The binder covers a patch of a bacterial cupin type-2 domain-containing protein where strands meet loops. The loops present prolines, aromatic rings and exposed backbone, and acidic side chains and arginines lie alongside them. The binder is a helical miniprotein of 72 residues. Binding has not been measured, and all structures and effects described here are computed predictions.

Target sequence: MPINPETTKRGNLLAGIPENLPEEIFETLIDQPDIRIERILSKNHSSPDSGWYDQPEDEWVMLLQGSARLELDRSDKPIVELVAGDYLLLPAHCRHKVLWTSSEPACVWLAIFFRSASSPE

Starting binder sequence: RPPTLEEKLAFYRRVQEEYVRAHPNEVELLDAAIRRRFREAGIVVTEQEFGFHKQQNMYYYRETLREARAAQ

Co-folded model of the target and the binder:
């Protein structure tokens, strides 16, 4: 009995944003072996002191709403200011942290994690 | 002295790996299990830190889970 494993899905990343966001919300949109896509909701959130993200995945991240400030662990241009429409490509192991996210409006992020040299073995 | 953020991160990763390998079909209980291990170890963790640990370890969570389920 065949089951259609995939149907058309429709959504709006700017919808369904809770008014109260005490912590960031990470919502998985796609989860496959070589790619993960998340919506991230942030409101006046920041990384903990000395908390640097350092991931083996490449990350392409876009700010759909709000504004934010990131710090990259590199010497040439460590502070990145983002507004709606801006994106970053963060190569694997590029250390970064969130310094600040806006609250009015809250931030909506689209994050795509992937491995450009991924192998199934 | 209290553990550093880096030491808490390593603790989180180890507990996550142990749990997922032992309980690959009960991953909805993972967060509670990790919080219990922090409490049992007497390690204070804020919600900001917990969120950070979870996101920093997401890749390793997914890899461990895939491996554990494939071994079933």
């Amino acid at each position: 009995m065949p089951i259609n494993p995939e149907t058309t899905k429709r959504g709006n990343l700017l919808a369904g944003i809770p008014e109260n966001l005490p912590e960031e919300i990470f919502e998985t949109l796609i989860d496959q072996p070589d790619i993960r896509i998340e919506r991230i909701l942030s409101k006046n959130h920041s990384s903990p002191d000395s908390g640097w993200y350092d991931q083996p995945e490449d990350e392409w991240v876009m700010l759909l709403q709000g504004s934010a400030r990131l710090e990259l662990d590199r010497s040439d241009k460590p502070i990145v200011e983002l507004v709606a429409g801006d994106y970053l490509l963060l190569p694997a192991h590029c250390r970064h942290k969130v310094l600040w996210t806006s609250s009015e409006p809250a931030c909506v992020w689209l994050a795509i994690f992937f491995r450009s040299a991924s192998s199934p073995e | 002295r209290p553990p550093t953020l880096e030491e808490k991160l390593a603790f989180y990763r180890r507990v996550q790996e142990e749990y997922v390998r032992a309980h690959p079909n009960e991953v909805e209980l993972l967060d509670a299990a990790i919080r219990r291990r922090f409490r049992e170890a007497g390690i204070v963790v804020t919600e900001q830190e917990f969120g950070f640990h979870k996101q920093q370890n997401m890749y390793y969570y997914r890899e461990t889970l895939r491996e554990a389920r494939a071994a079933q």

Helix 3 of the binder runs from target E23 and P48, across Y53 and P56, to D31 and R36, while binder L5 reaches P48 from helix 1. Substitutions are in the binder, on helix 3 unless noted. Each trial is compared with the current lead, initially the starting design.

## Trial 1: Q55E and R62D

Binder Q55 rests on target F26 and Y53. Binder R62 forms salt bridges with target D31 and E57, hydrogen-bonds to the Q32 backbone and lies against the like-charged R36. The model says that Q55E with R62D greatly weakens the interface. No reliable pose emerges, but the added carboxylates may be repelled by the target's nearby acids.

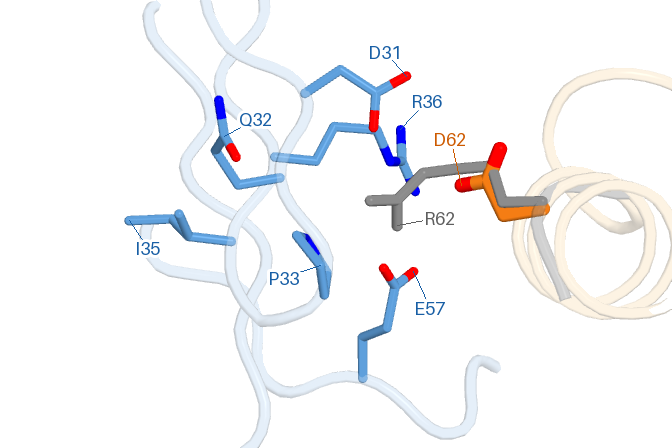
R62D is laid onto the earlier pose near target D31, Q32, R36 and E57, with the old side chain gray, the new one orange and target residues blue. Only one of the repeated predictions is pictured each time, with dashes for its possible hydrogen bonds; the text follows the consensus of the predictions, so the two can differ.

## Trial 2: E47Q and F52I

Binder E47 touches target E23, and binder F52 nestles among target P48, G51, W52 and Y53. The E47Q/F52I variant is likely to bind far less avidly than the current lead. Its placement is uncertain. A branched isoleucine may fit this loop less well than a flat ring, although E47Q could contribute.

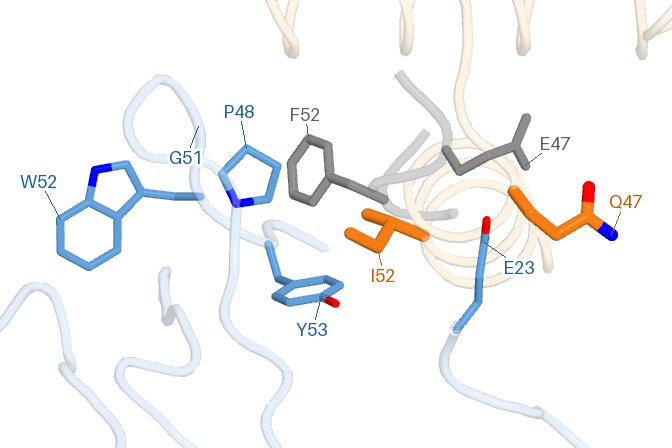
F52I and E47Q are shown with target E23, P48, G51, W52 and Y53.

## Trial 3: H53A and Q56N

Binder H53 has no persistent target contact, whereas binder Q56 lies against target Y53 and D54 and hydrogen-bonds to the D54 backbone. H53A and Q56N are evaluated together, and the predicted effect is neutral, so neither is kept. The shorter N56 retains the Y53 contact and the backbone bond, which probably explains the tolerance, though binder E47 loses touch with target E23.

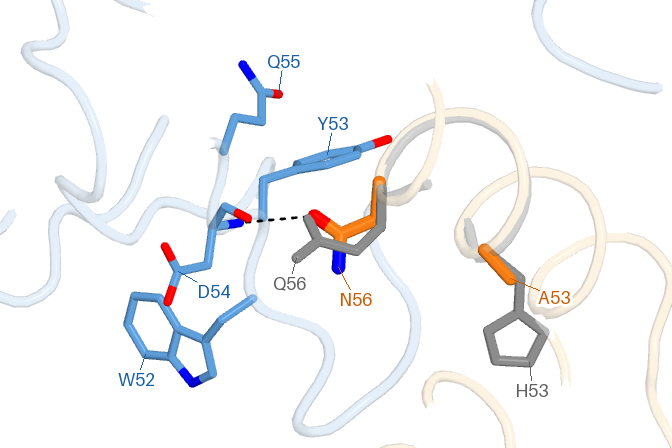
Q56N and H53A are shown with target W52, Y53, D54 and Q55.

## Trial 4: E49H and Y59F

Binder E49 only grazes target P48. Binder Y59 lies over target P56 and E57 and hydrogen-bonds to R115. According to the model, E49H with Y59F sharply weakens the interface.

H49 settles against target P48, and F59 touches target P56, E57 and R115 without the hydrogen bond. Binder L5 also loses target P48, and binder Q48 its bond to the target S47 backbone. Either the missing hydroxyl or the disturbance around P48 could be responsible.

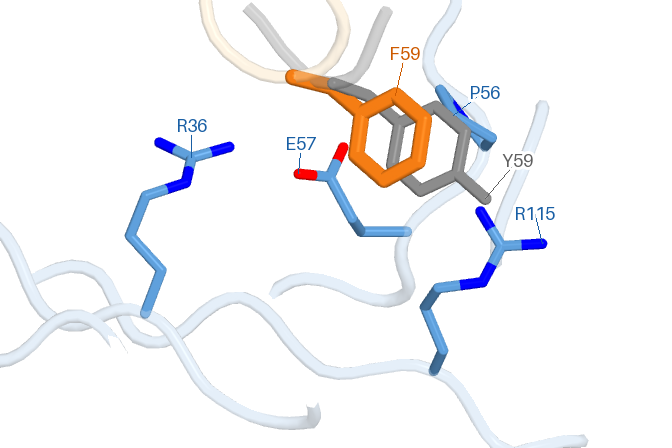
Y59F is shown with target R36, P56, E57 and R115.

## Trial 5: E47H and R62Y

These substitutions replace the glutamate beside target E23 and the arginine paired with target D31 and E57. The variant is expected to bind about as well as the current lead, which stays in place.

H47 touches target P22 and hydrogen-bonds to E23, while Y62 lies against target T28, D31 and R36 and hydrogen-bonds to T28. Binder R35 gains a salt bridge to target E23, and binder Q48 engages target S46 more fully. These gains may offset the lost ion pairs.

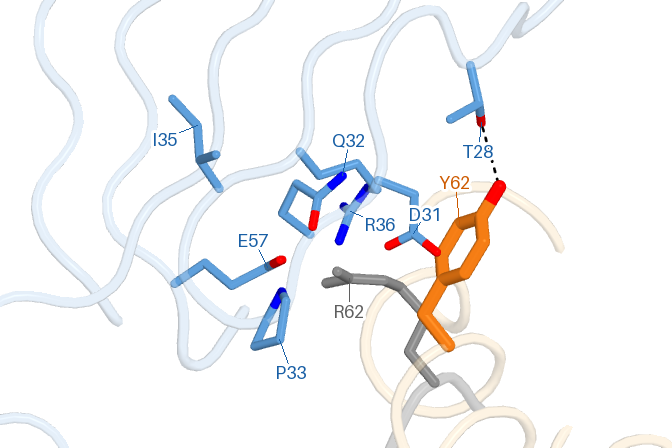
R62Y is shown with target T28, D31, R36 and E57.

## Trial 6: Q48Y and R66F

Binder Q48 hydrogen-bonds to the backbone of target S46 and S47 and touches P48, while binder R66 brushes target P33. When Q48Y and R66F are evaluated, the computed call is strongly unfavorable. No dependable pose is found. Tyrosine may be too bulky to replace an amide against the loop backbone, but its effect cannot be separated from that of R66F.

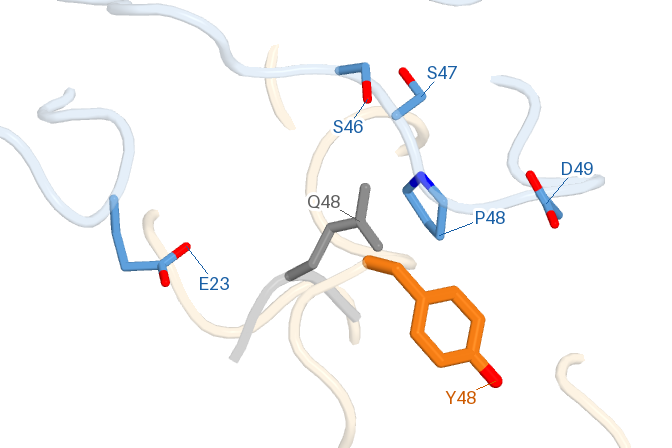
Q48Y is laid onto the earlier pose near target S46, S47 and P48.

## Trial 7: Q48N and G51Y

Q48N shortens the amide that meets target S46, S47 and P48, and G51Y adds a ring where the binder has no stable contact. The model says that the pair strengthens the interface, and both substitutions enter the current lead.

N48 keeps a bond to the target S46 backbone, and its own backbone hydrogen-bonds to target E23, against which Y51 now rests. The gain may come from this closer hold on E23, or from replacing a flexible glycine within a helix.

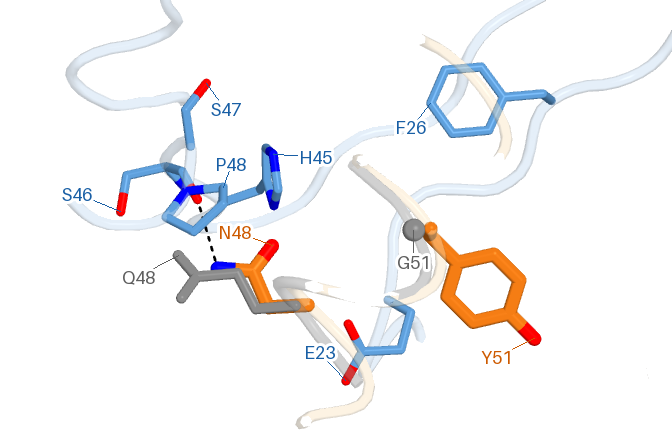
Q48N and G51Y are shown with target E23, F26, S46, S47 and P48.

## Trial 8: E47R and F52L

Binder E47 still touches target E23, and binder F52 sits against target P48, G51, W52 and Y53. The E47R/F52L variant is predicted to bind much less avidly than the current lead. It cannot be placed reliably. Leucine, like isoleucine, may be a poor stand-in for the ring, although both trials also alter position 47.

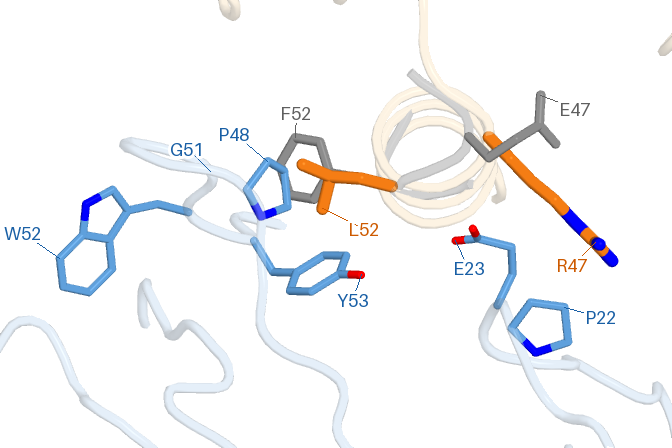
E47R and F52L are laid onto the earlier pose near target E23, P48, W52 and Y53.

## Trial 9: E47W and E49F

Aromatic rings replace binder E47, beside target E23, and binder E49, near target P48. The predicted effect on binding is strongly unfavorable. With no trustworthy pose, contacts cannot explain the result, though large hydrophobic groups may be ill suited to this margin of the interface.

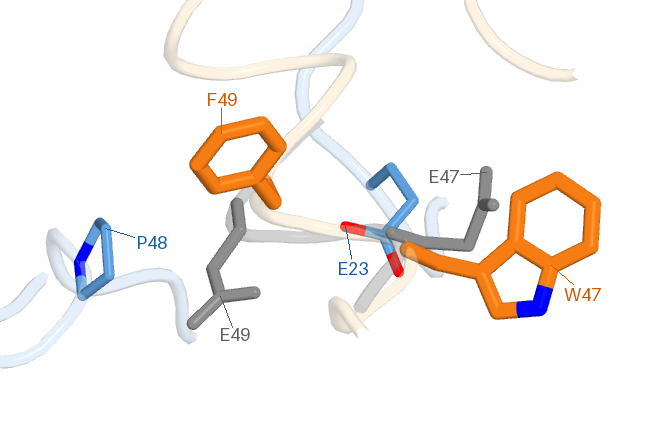
E47W and E49F are laid onto the earlier pose near target E23 and P48.

## Trial 10: E47K and M58K

Binder E47 contacts target E23, and binder M58 leans on target R36. The model says that lysines at both positions severely weaken the interface. It settles on no clear pose. K58 would put a positive charge beside target R36, a plausible cost, but E47K may share the blame.

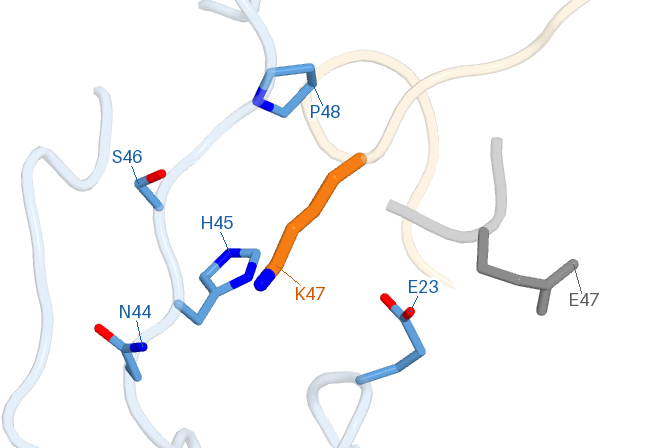
E47K is laid onto the earlier pose near target E23, H45, S46 and P48.

## Trial 11: L5K and Y51F

Binder L5, on helix 1, skims the target loop from P48 to G51, and binder Y51 rests on target E23. The L5K/Y51F variant is expected to bind far less avidly than the current lead. Its pose is unresolved and the cause unclear: lysine may disturb the packing of helix 1, or the tyrosine hydroxyl may matter.

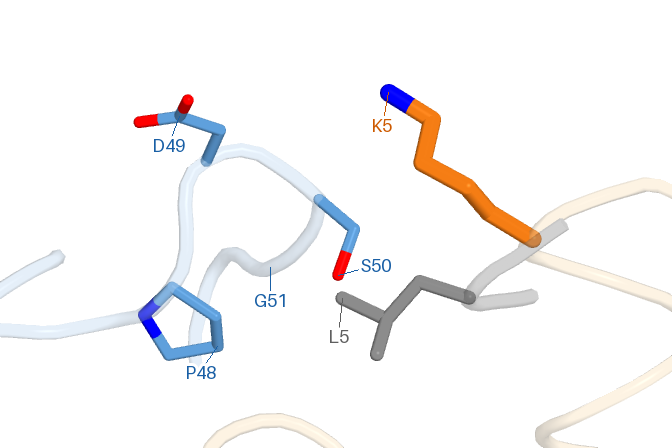
L5K is shown with target P48, D49, S50 and G51.

## Trial 12: Q56N and E63R

Binder Q56 touches target Y53 and D54 and bonds to the D54 backbone, while binder E63 has no lasting contact. Q56N and E63R are evaluated together, and the computed call is favorable. Both are carried forward.

N56 hydrogen-bonds to the backbone of target W52 as well as D54. R63 forms a salt bridge with target E121, which also gains a hydrogen bond from binder Y59, and binder N48 and E49 close onto target P48. Because Q56N appeared in a neutral pair earlier, the charge reversal is a plausible contributor, but neither substitution is tested alone.

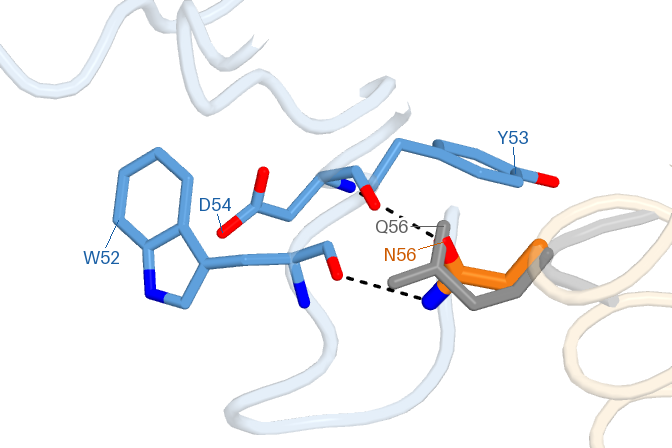
Q56N is shown with target W52, Y53 and D54.

## Trial 13: Y59Q and R62K

Binder Y59 now contacts target P56, E57, R115 and E121, and binder R62 still bridges target D31 and E57. The model says that Y59Q with R62K greatly weakens the interface.

Q59 keeps only target P56, K62 keeps only the salt bridge to target E57, and the pose shifts. Binder Y51 moves from target E23 to F26 and E38, while binder Q55 and M58 lose target F26 and R36, respectively. The smaller groups seem unable to anchor this end of the helix.

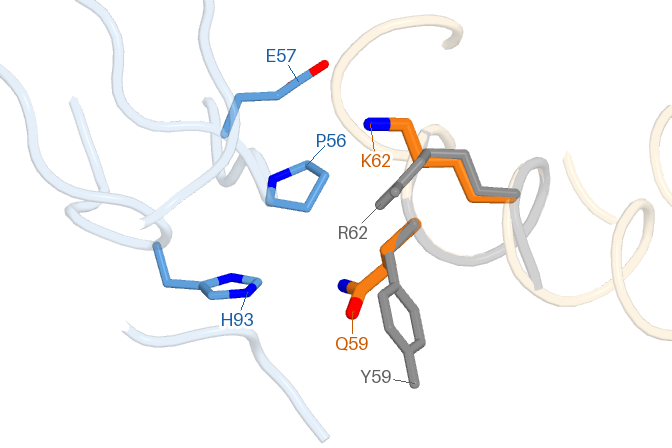
R62K and Y59Q are shown near target P56, E57 and H93, with the old binder laid onto the new pose.

## Trial 14: Q55R and M58L

Binder Q55 lies on target F26 and Y53 and, in the current lead, hydrogen-bonds to E38. Binder M58 touches target R36. The Q55R/M58L variant is predicted to bind less avidly than the current lead.

R55 keeps the aromatic contacts and forms a salt bridge with target E38, but it also approaches target R36, where repulsion may outweigh the gain. L58 still touches R36, and binder E47 loses target E23.

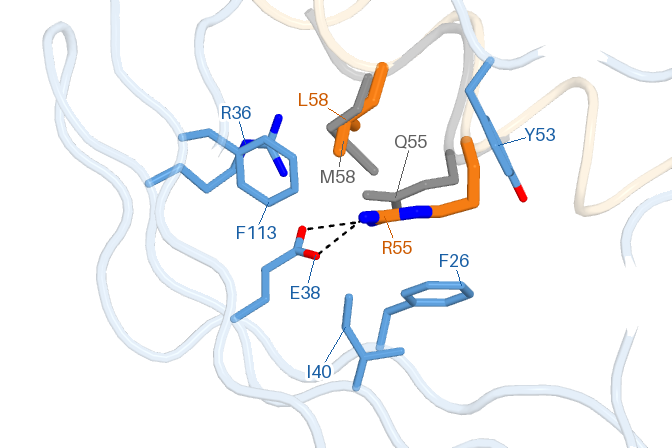
Q55R and M58L are shown with target F26, R36, E38 and Y53.

## Trial 15: E49Q and Y59F

Binder E49 rests on target P48, and binder Y59 hydrogen-bonds to target E121. For E49Q with Y59F, the predicted effect is unfavorable. Q49 preserves the P48 contact, whereas F59 stays against target P56, E57 and E121 but loses the hydrogen bond and the R115 contact. Together with trial 4, this suggests a role for the hydroxyl, although position 49 changes both times.

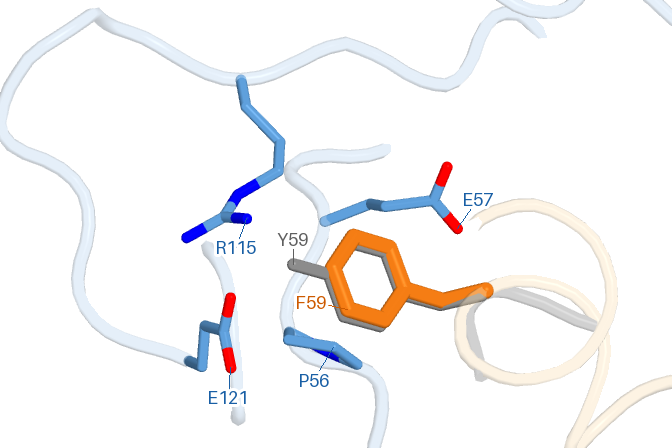
Y59F is shown with target P56, E57, R115 and E121.

## Trial 16: Y59R and Y60Q

Binder Y59 and Y60 both cover target P56, and Y59 also reaches target E57, R115 and E121. In the model, Y59R with Y60Q weakens the interface severely.

R59 touches only target P56 and E121, and Q60 makes no consistent contact. Binder R62 loses its salt bridge to target D31, and binder Y51 again moves from target E23 to F26 and E38. Aromatic rings pack well against proline, so removing them may unseat the helix.

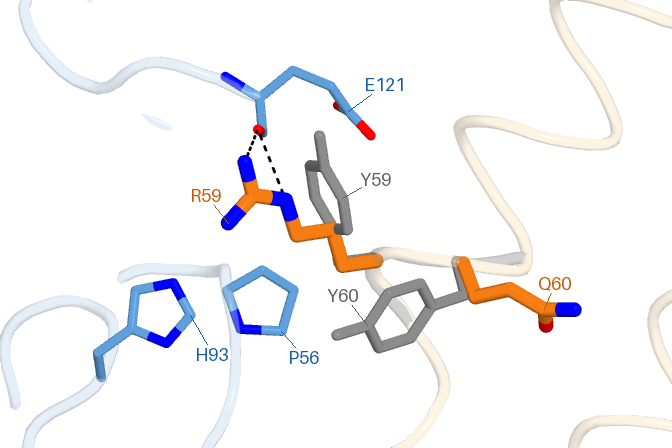
Y59R and Y60Q are shown near target P56, H93 and E121, with the old binder laid onto the new pose.

## The final design and its interface

The best design overall comes from trial 12 and carries Q48N, G51Y, Q56N and E63R. It is predicted to bind better than the starting design, and its interface is modelled with confidence.

Final binder sequence: RPPTLEEKLAFYRRVQEEYVRAHPNEVELLDAAIRRRFREAGIVVTENEFYFHKQNNMYYYRRTLREARAAQ

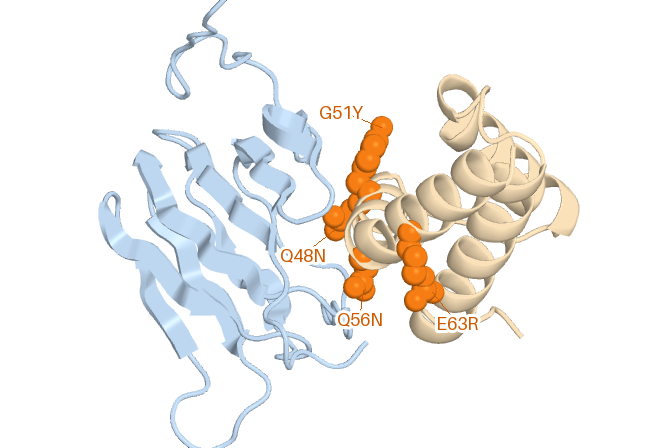
The final complex is shown with the target pale blue, the binder pale orange and the side chains that differ from the start as orange spheres.

Because substitutions come in pairs, preferences at single positions remain inferences. The predictions favor a helix with an aromatic face: F52 against the target loop from P48 to Y53, Y51 against target E23, and Y59 and Y60 over target P56, with the Y59 hydroxyl available for hydrogen bonding. They favor neutral amides among these rings, with N48 and N56 bonding to target backbone and Q55 reaching target E38. Further along, they favor R63 near target E121 and R62 between target D31 and E57, although tyrosine at 62 is tolerated alongside H47. Hydrophobic L5 and M58 complete the contact at target P48 and R36.

The predictions disfavor variants with aliphatic residues at binder position 52, a bulky ring at 48, either charge at 55, aspartate or lysine at 62, lysine at 5 or 58, or large hydrophobic groups at both 47 and 49. They also disfavor every tested variant that gives up a tyrosine at 51, 59 or 60.